# A nanobody at the surface of a Thoeris anti-defense 2-like protein

The starting design was a nanobody that lay against its target with all three CDR loops and part of its framework. The target was a Thoeris anti-defense 2-like domain-containing protein from Ligilactobacillus murinus.

Target sequence: MNIQQATRGASLNIQLGMRRKFWRKDKLVLKPTNTQNCTEMYREGKILSSRWNPNAEDLTANDWEVCAINAEENV

Starting nanobody: EVQLVESGGGLVRAGGSLRLSCAASLRIFSLDNNVAGWFRQDPGKEREFVAAISSDESYTSYPDSVKGRFTISKDNARNAVYLQMNNLKPEDTAVYYCAVYTLNSTTDEWYSYWGQGTQVTVSS

In silico complex, binder last:
Amino acid sequence: MNIQQATRGASLNIQLGMRRKFWRKDKLVLKPTNTQNCTEMYREGKILSSRWNPNAEDLTANDWEVCAINAEENV
Amino acid sequence: EVQLVESGGGLVRAGGSLRLSCAASLRIFSLDNNVAGWFRQDPGKEREFVAAISSDESYTSYPDSVKGRFTISKDNARNAVYLQMNNLKPEDTAVYYCAVYTLNSTTDEWYSYWGQGTQVTVSS
């Protein structure tokens, strides 16, 4: 899905976030917010930083997915 | 219209096991761009996240309170999601709800579907 679709999905529940498909191995998940933290970055369910700054490839990507903030990959 | 029906709840002694099932009336668990999961709620408390699984089963997610004891799984052929609960504790007593979040590609809208819940009671 695109970033707009993913952002709307991640906003449906406090436990949901979004990520690029290639971020699965790094266990990185974004939480978009309307707070001063803007879009928060989580790693393994723990906050890593706030105010994630996308590049143009992130904004135009079609490999966005919705997932739980503390998602763990199955092998 | 999508309907989710939970089953497998009941009364069990501490240390026991239960397997919850969630059956859908339509093929919702095999669609792309969905997240299926389990939530639980005690009276007077907010709904608590228990488990999630992605549409392609590439990931699962659990809070620390159940990690290692609970396992979510999916069977697309049976159009069902399961929660295996092992080493149950009195604190696990709650109504358990199945939920699915899905993006409908025709409407470009997210939908959430919830079951009616199944009671799980763990006695000491």

All structures and binding effects described here were computed predictions, not measurements. Residues are numbered sequentially along each chain, without an antibody numbering scheme.

In CDR3, Tyr101, Leu103, Asp108 and Trp110 covered the target's helical N-terminal region. CDR2 ran alongside the target's tail, from Asn70 to Asn74, and reached its Arg24. CDR1 touched target Met1 and Val66, while framework residues Phe39 and Phe49 met target Asn13 and Gln15.

Each variant was made from the best design so far, called the template, and compared with it.

## CDR2 and the target's tail

The first variant combined Asp56→Tyr, Tyr59→Gln and Tyr101→Phe, and scored level with the template. Position 56 exchanged a salt bridge to target Arg24 for packing against that residue and target Glu65. Gln59 left the tail for target Arg19 and Arg24, and Phe101 lost the hydrogen bond to target Asn13. Gains and losses may have cancelled, and the template stayed as it was.

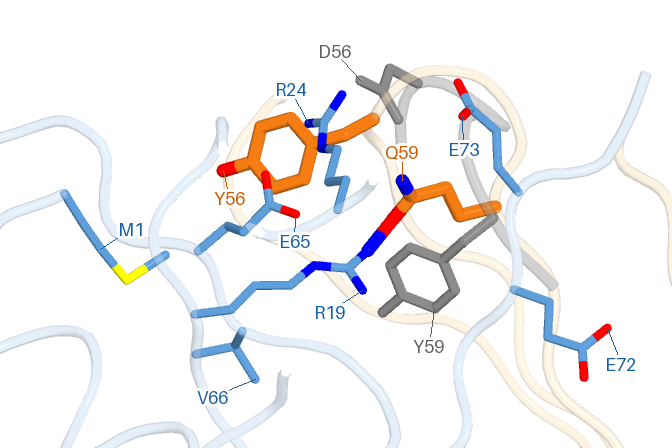
Tyr59→Gln and Asp56→Tyr, with old side chains in gray, new ones in orange, and target residues including Arg19, Arg24 and Glu65 in blue. Each close-up shows one of several predicted models, with close polar atoms joined by dashes; the discussion ignores those that don't recur across predictions.

Tyr59→Asn alone left the ranking about the same. Tyrosine had rested against target Cys67, Ala71 and Glu73 and hydrogen-bonded to the backbone of target Ala68. Asparagine instead bonded to the target's Arg19 and Glu72 backbone, suggesting that polar contacts could stand in for the ring.

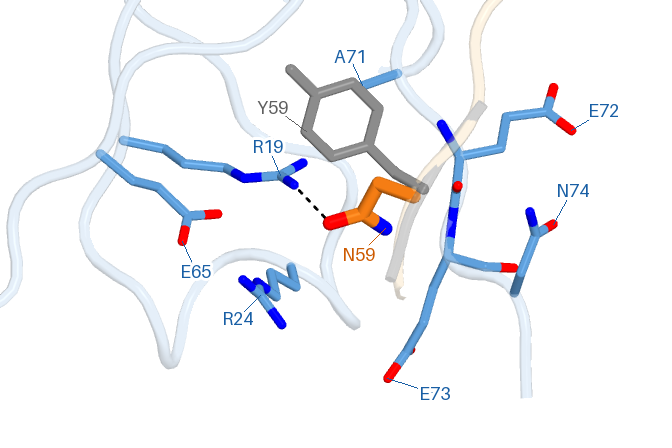
Tyr59→Asn with target Arg19, Ala71, Glu72 and Glu73.

## CDR3 on the helix, CDR2 along the tail

With Leu103→Phe, the modelled interaction got stronger, and this variant became the template. Leucine had touched target Met1 and Gln5, whereas phenylalanine touched only Gln5, and binder Tyr59 lost contact with target Glu73. The flat ring may have fitted the helix better, but the contacts alone did not explain the gain.

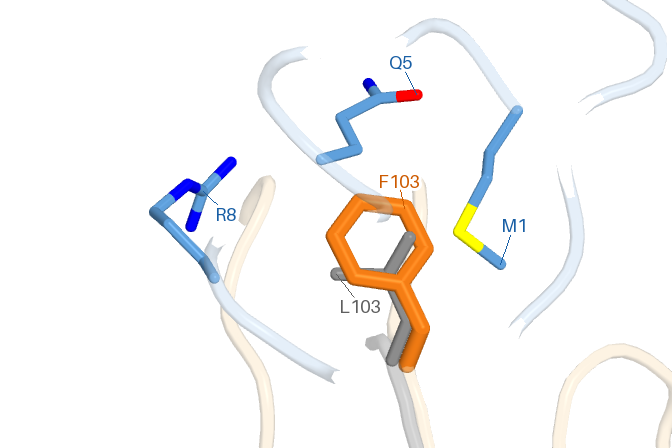
Leu103→Phe with target Met1, Gln5 and Arg8.

Thr60→Asp, Tyr101→Trp and Trp110→Ala together ranked far worse. The nanobody could no longer be placed reliably, so there were no new contacts to read. Trp110 had spanned target Met1, Arg8, Gly9, Leu12 and Val66. Shrinking it to alanine was a plausible cause, though the other substitutions could have contributed.

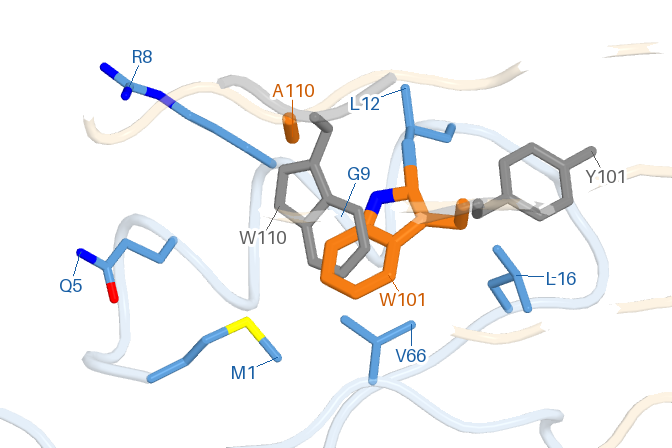
Trp110→Ala and Tyr101→Trp with target Met1, Arg8, Leu12, Leu16 and Val66.

Tested by itself, Tyr101→Phe roughly matched the template's score and was not kept. The hydrogen bond to target Asn13 disappeared, but the ring lay against target Leu12, Asn13 and Leu16. On this largely hydrophobic patch, the hydroxyl appeared dispensable.

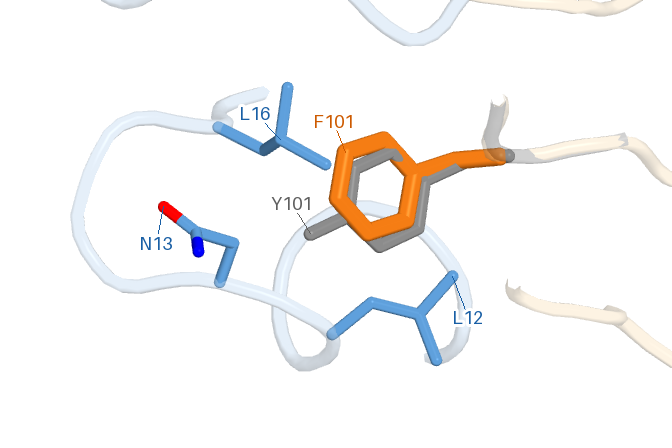
Tyr101→Phe with target Leu12, Asn13 and Leu16.

A variant carrying Ser58→Trp, Tyr101→Phe and Phe103→Glu scored far below the template. No dependable arrangement of the complex emerged. Ser58 had hydrogen-bonded to target Arg24 and, backbone to backbone, to target Asn74, while Phe103 had covered target Gln5. Since Phe101 was tolerated alone, suspicion fell on the bulk at 58, the charge at 103, or both.

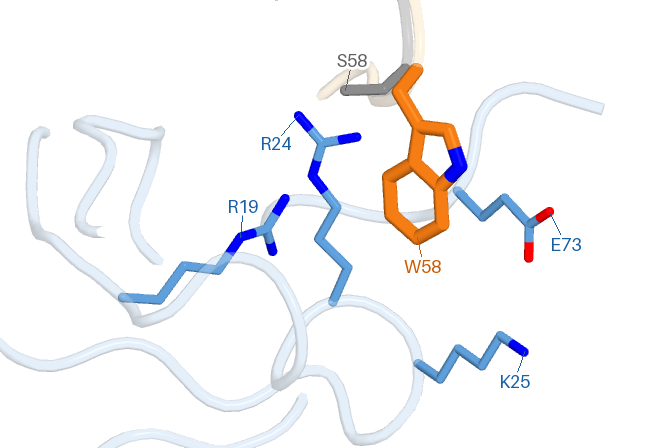
Ser58→Trp with target Arg19, Arg24, Lys25 and Glu73.

The modelled interaction got weaker with Thr60→Pro, Ser61→Lys and Phe103→Tyr. Lys61 lay against target Ala68 and Asn70, and Tyr103 hydrogen-bonded to target Gln5, but the nanobody shifted and CDR2 lost its backbone bonds to target Glu72 and Asn74. Proline has no amide hydrogen and restricts the backbone, so it may have disrupted the pairing with the tail.

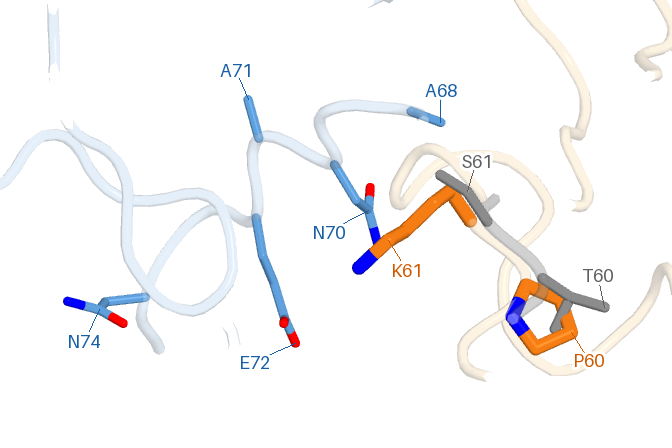
Ser61→Lys and Thr60→Pro with target Ala68, Asn70, Glu72 and Asn74.

On its own, Trp110→Phe was far inferior by the score. It left the nanobody without a trustworthy position on the target. Tryptophan had combined broad packing with a hydrogen bond to the backbone of target Gln5. Phenylalanine is smaller and lacks the ring NH, so an aromatic ring alone seemed insufficient here.

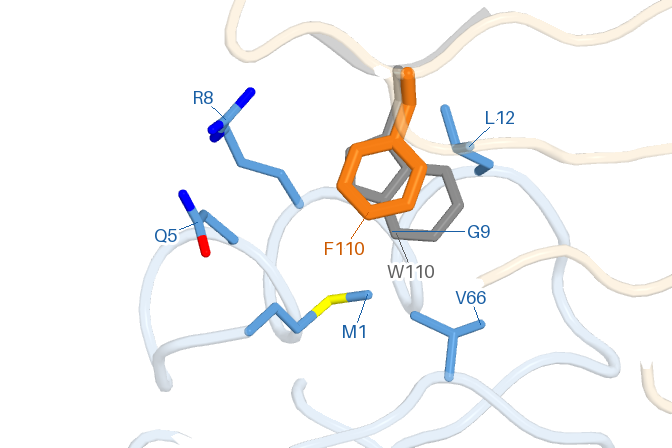
Trp110→Phe with target Met1, Gln5, Arg8, Gly9, Leu12 and Val66.

Combining Ser58→Leu, Tyr59→Phe and Phe103→Val gave a variant that ranked far worse. Leu58 kept the backbone bond to target Asn74, and Phe59 still met the tail, though without the bond to target Ala68. Val103 made no lasting contact, and binder Asp108 lost its salt bridge and backbone bond to target Arg8. A looser CDR3 may therefore have contributed.

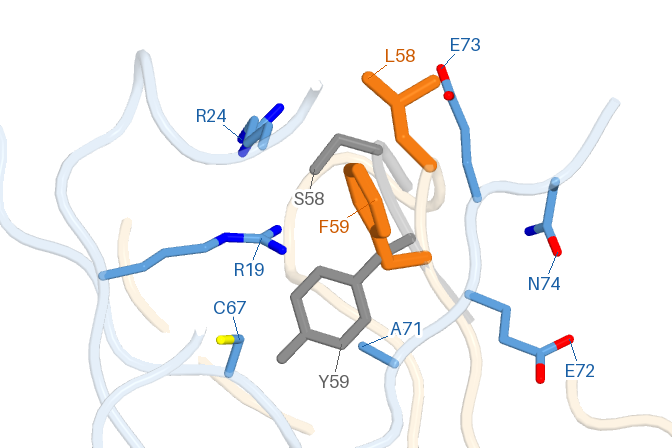
Tyr59→Phe and Ser58→Leu with target Arg19, Arg24 and Ala71 through Asn74.

Next came Tyr59→Arg, Thr60→Asn and Phe103→His, which together scored below the template. Arg59 formed a salt bridge with target Glu73 but also brought its positive charge close to target Arg19. Asn60 added a hydrogen bond to target Asn74, and His103 stayed against target Gln5. Repulsion, or the more polar ring at 103, may have outweighed the new bonds.

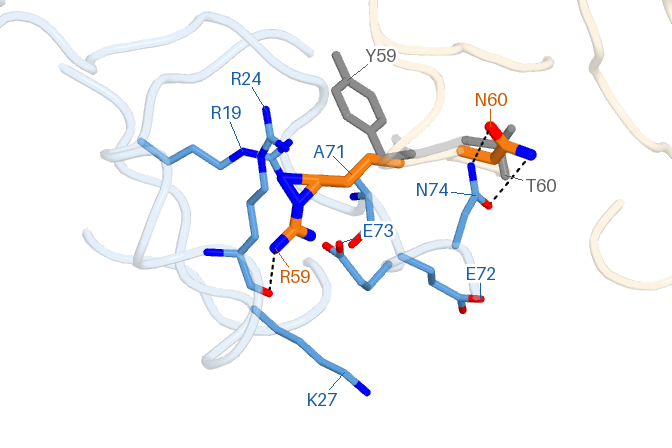
Tyr59→Arg and Thr60→Asn with target Arg19, Arg24, Glu73 and Asn74.

## Around the target's N-terminus

In CDR1, Asn33→Leu made no appreciable difference to the ranking. Asparagine had rested on target Met1, and leucine only grazed it, so the added hydrophobicity apparently found little use.

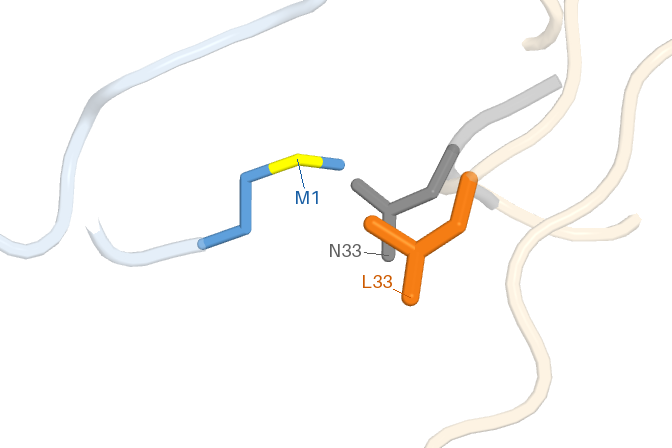
Asn33→Leu with target Met1.

Asn33→Val scored on a par with the template, which kept its asparagine. Valine preserved the contact with target Met1 and added nothing, suggesting that this contact did not need a polar side chain.

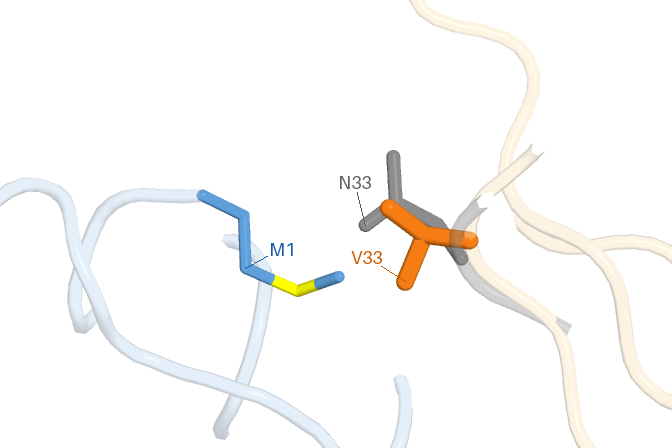
Asn33→Val with target Met1.

Asp108→Gly weakened the modelled interaction. Aspartate had hydrogen-bonded to target Gln5 and held target Arg8 through both a salt bridge and a backbone bond. Glycine maintained none of these. Losing the charge pair probably mattered, and extra loop flexibility may have added to the cost.

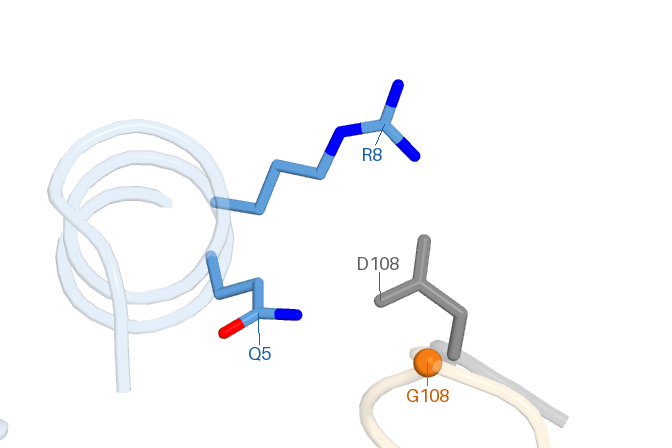
Asp108→Gly with target Gln5 and Arg8.

## The loops around target Arg24 and the Glu65–Ala68 strand

Ala52→Ile, Ser54→Asn and Asp56→Glu together scored above the template, and all three were carried forward. Ile52 settled against target Ala68, which alanine had only brushed, and Asn54 reached target Cys67. Glu56 did not hold the earlier salt bridge to target Arg24, while binder Tyr59 moved from target Cys67 and Ala71 to target Arg24, Glu72 and Glu73. Fuller packing against the strand was a plausible benefit, but no substitution was tested alone.

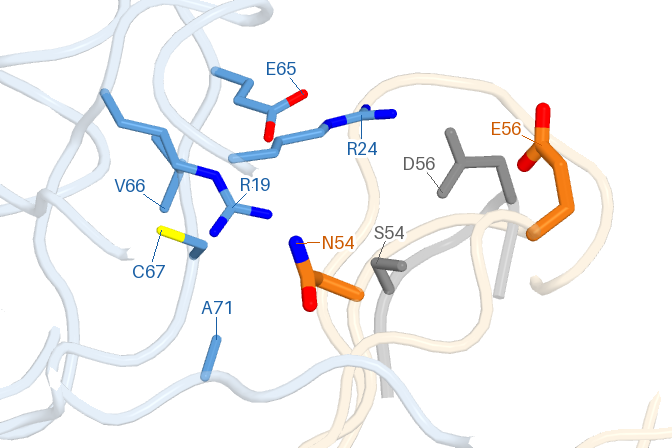
Asp56→Glu and Ser54→Asn with target Arg24, Glu65, Val66 and Cys67.

With Asn33→Gly, Tyr59→Phe and Phe103→Ser, the modelled interaction became much weaker. Gly33 hardly reached target Met1, and Phe59 gained target Ala71 while losing target Arg24 and Glu73. Ser103 hydrogen-bonded to target Gln5, but binder Asp108 lost its own bond to that residue. All three side chains had shrunk, so reduced packing may have been responsible.

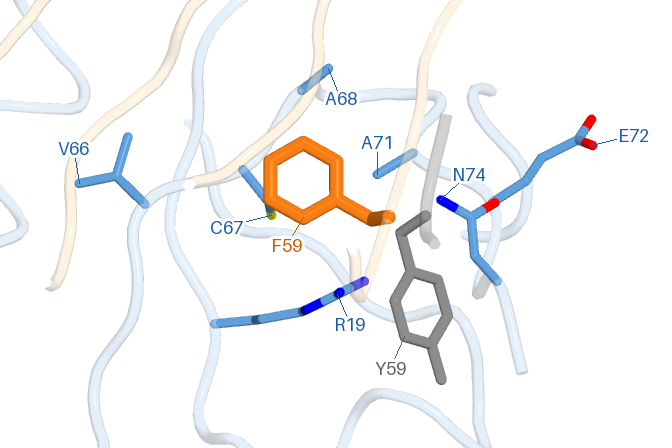
Tyr59→Phe with target Arg19, Cys67, Ala71 and Glu72.

The single substitution Glu57→Gly ranked worse. In this template, Glu57 lay against target Arg24 and formed a salt bridge with it. Glycine offered a backbone hydrogen bond to target Asn74 instead, apparently too little compensation on its own.

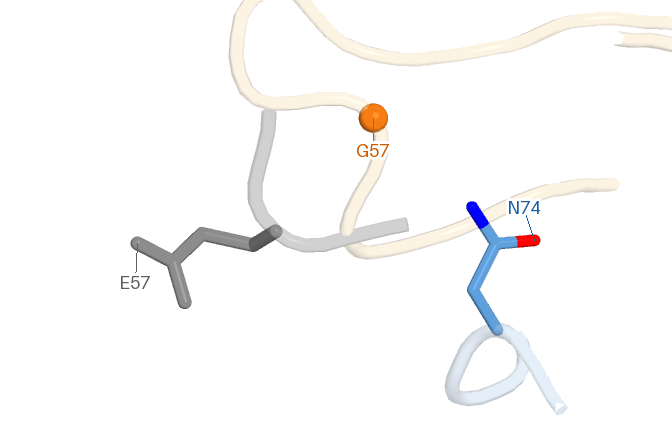
Glu57→Gly with target Asn74, the old binder laid onto the new pose.

Asn33→Tyr, Glu57→Gly and Asn104→Asp were jointly superior by the score, and the variant became the template. Tyr33 kept the contact with target Met1, extended to target Glu65 and Val66, and hydrogen-bonded to the latter's backbone. Gly57 again traded its salt bridge for a bond to target Asn74, and position 104 had no stable contact before or after. Binder Ile52 also gained target Gln15 and Leu16. Tyrosine's reach, which leucine and valine lacked, was the most visible explanation, although an indirect effect of Asp104 could not be excluded.

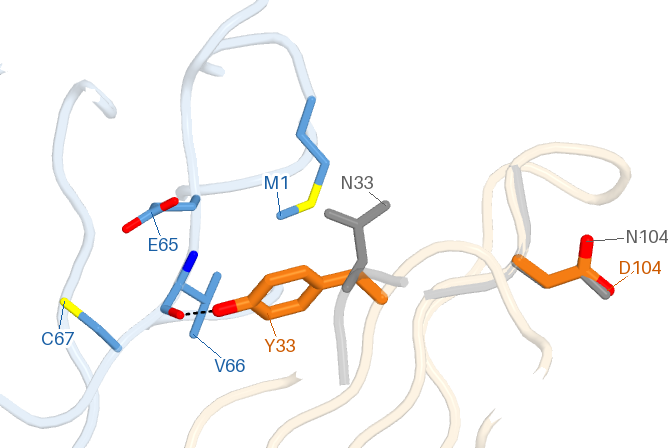
Asn33→Tyr and Asn104→Asp with target Met1, Glu65, Val66 and Cys67.

## The whole interface

That variant was the best overall, ranking far better than the starting design, with a confidently predicted interface. It carried Asn33→Tyr, Ala52→Ile, Ser54→Asn, Asp56→Glu, Glu57→Gly, Leu103→Phe and Asn104→Asp. In its model, Glu56 supplied the salt bridge to target Arg24.

Final nanobody: EVQLVESGGGLVRAGGSLRLSCAASLRIFSLDYNVAGWFRQDPGKEREFVAIINSEGSYTSYPDSVKGRFTISKDNARNAVYLQMNNLKPEDTAVYYCAVYTFDSTTDEWYSYWGQGTQVTVSS

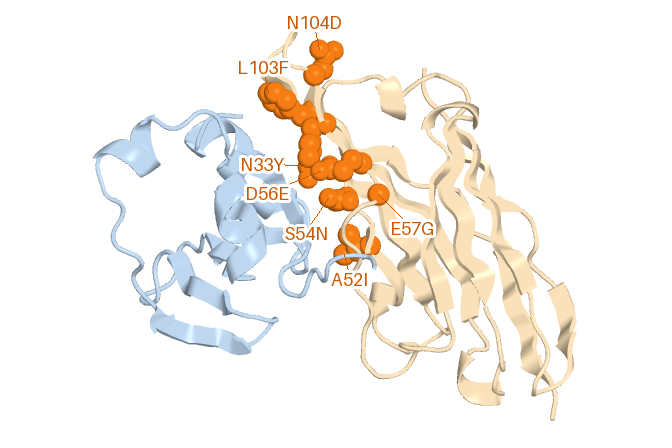
The final complex, with the target in pale blue, the binder in pale orange and side chains that differ from the start as orange spheres.

Against the target's N-terminal helix, the predictions favored a CDR3 with tryptophan at 110, phenylalanine at 103 and aspartate at 108, facing target Arg8. Either tyrosine or phenylalanine served at 101. Along the target's Glu65–Ala68 strand, they favored combinations with larger side chains, including tyrosine at binder position 33 and isoleucine at 52. The better-scoring designs also kept an acidic CDR2 residue near target Arg24 and preserved the backbone pairing of binder residues 58 and 60 with the tail. Position 59 accepted asparagine as well as tyrosine.

The clearest things to avoid were shrinking Trp110, removing the Asp108 side chain and replacing Glu57 with glycine in isolation. Proline at 60, arginine at 59, bulky residues at 58 and small or polar residues at 103 appeared only in lower-scoring combinations, so the predictions argued against them with less certainty.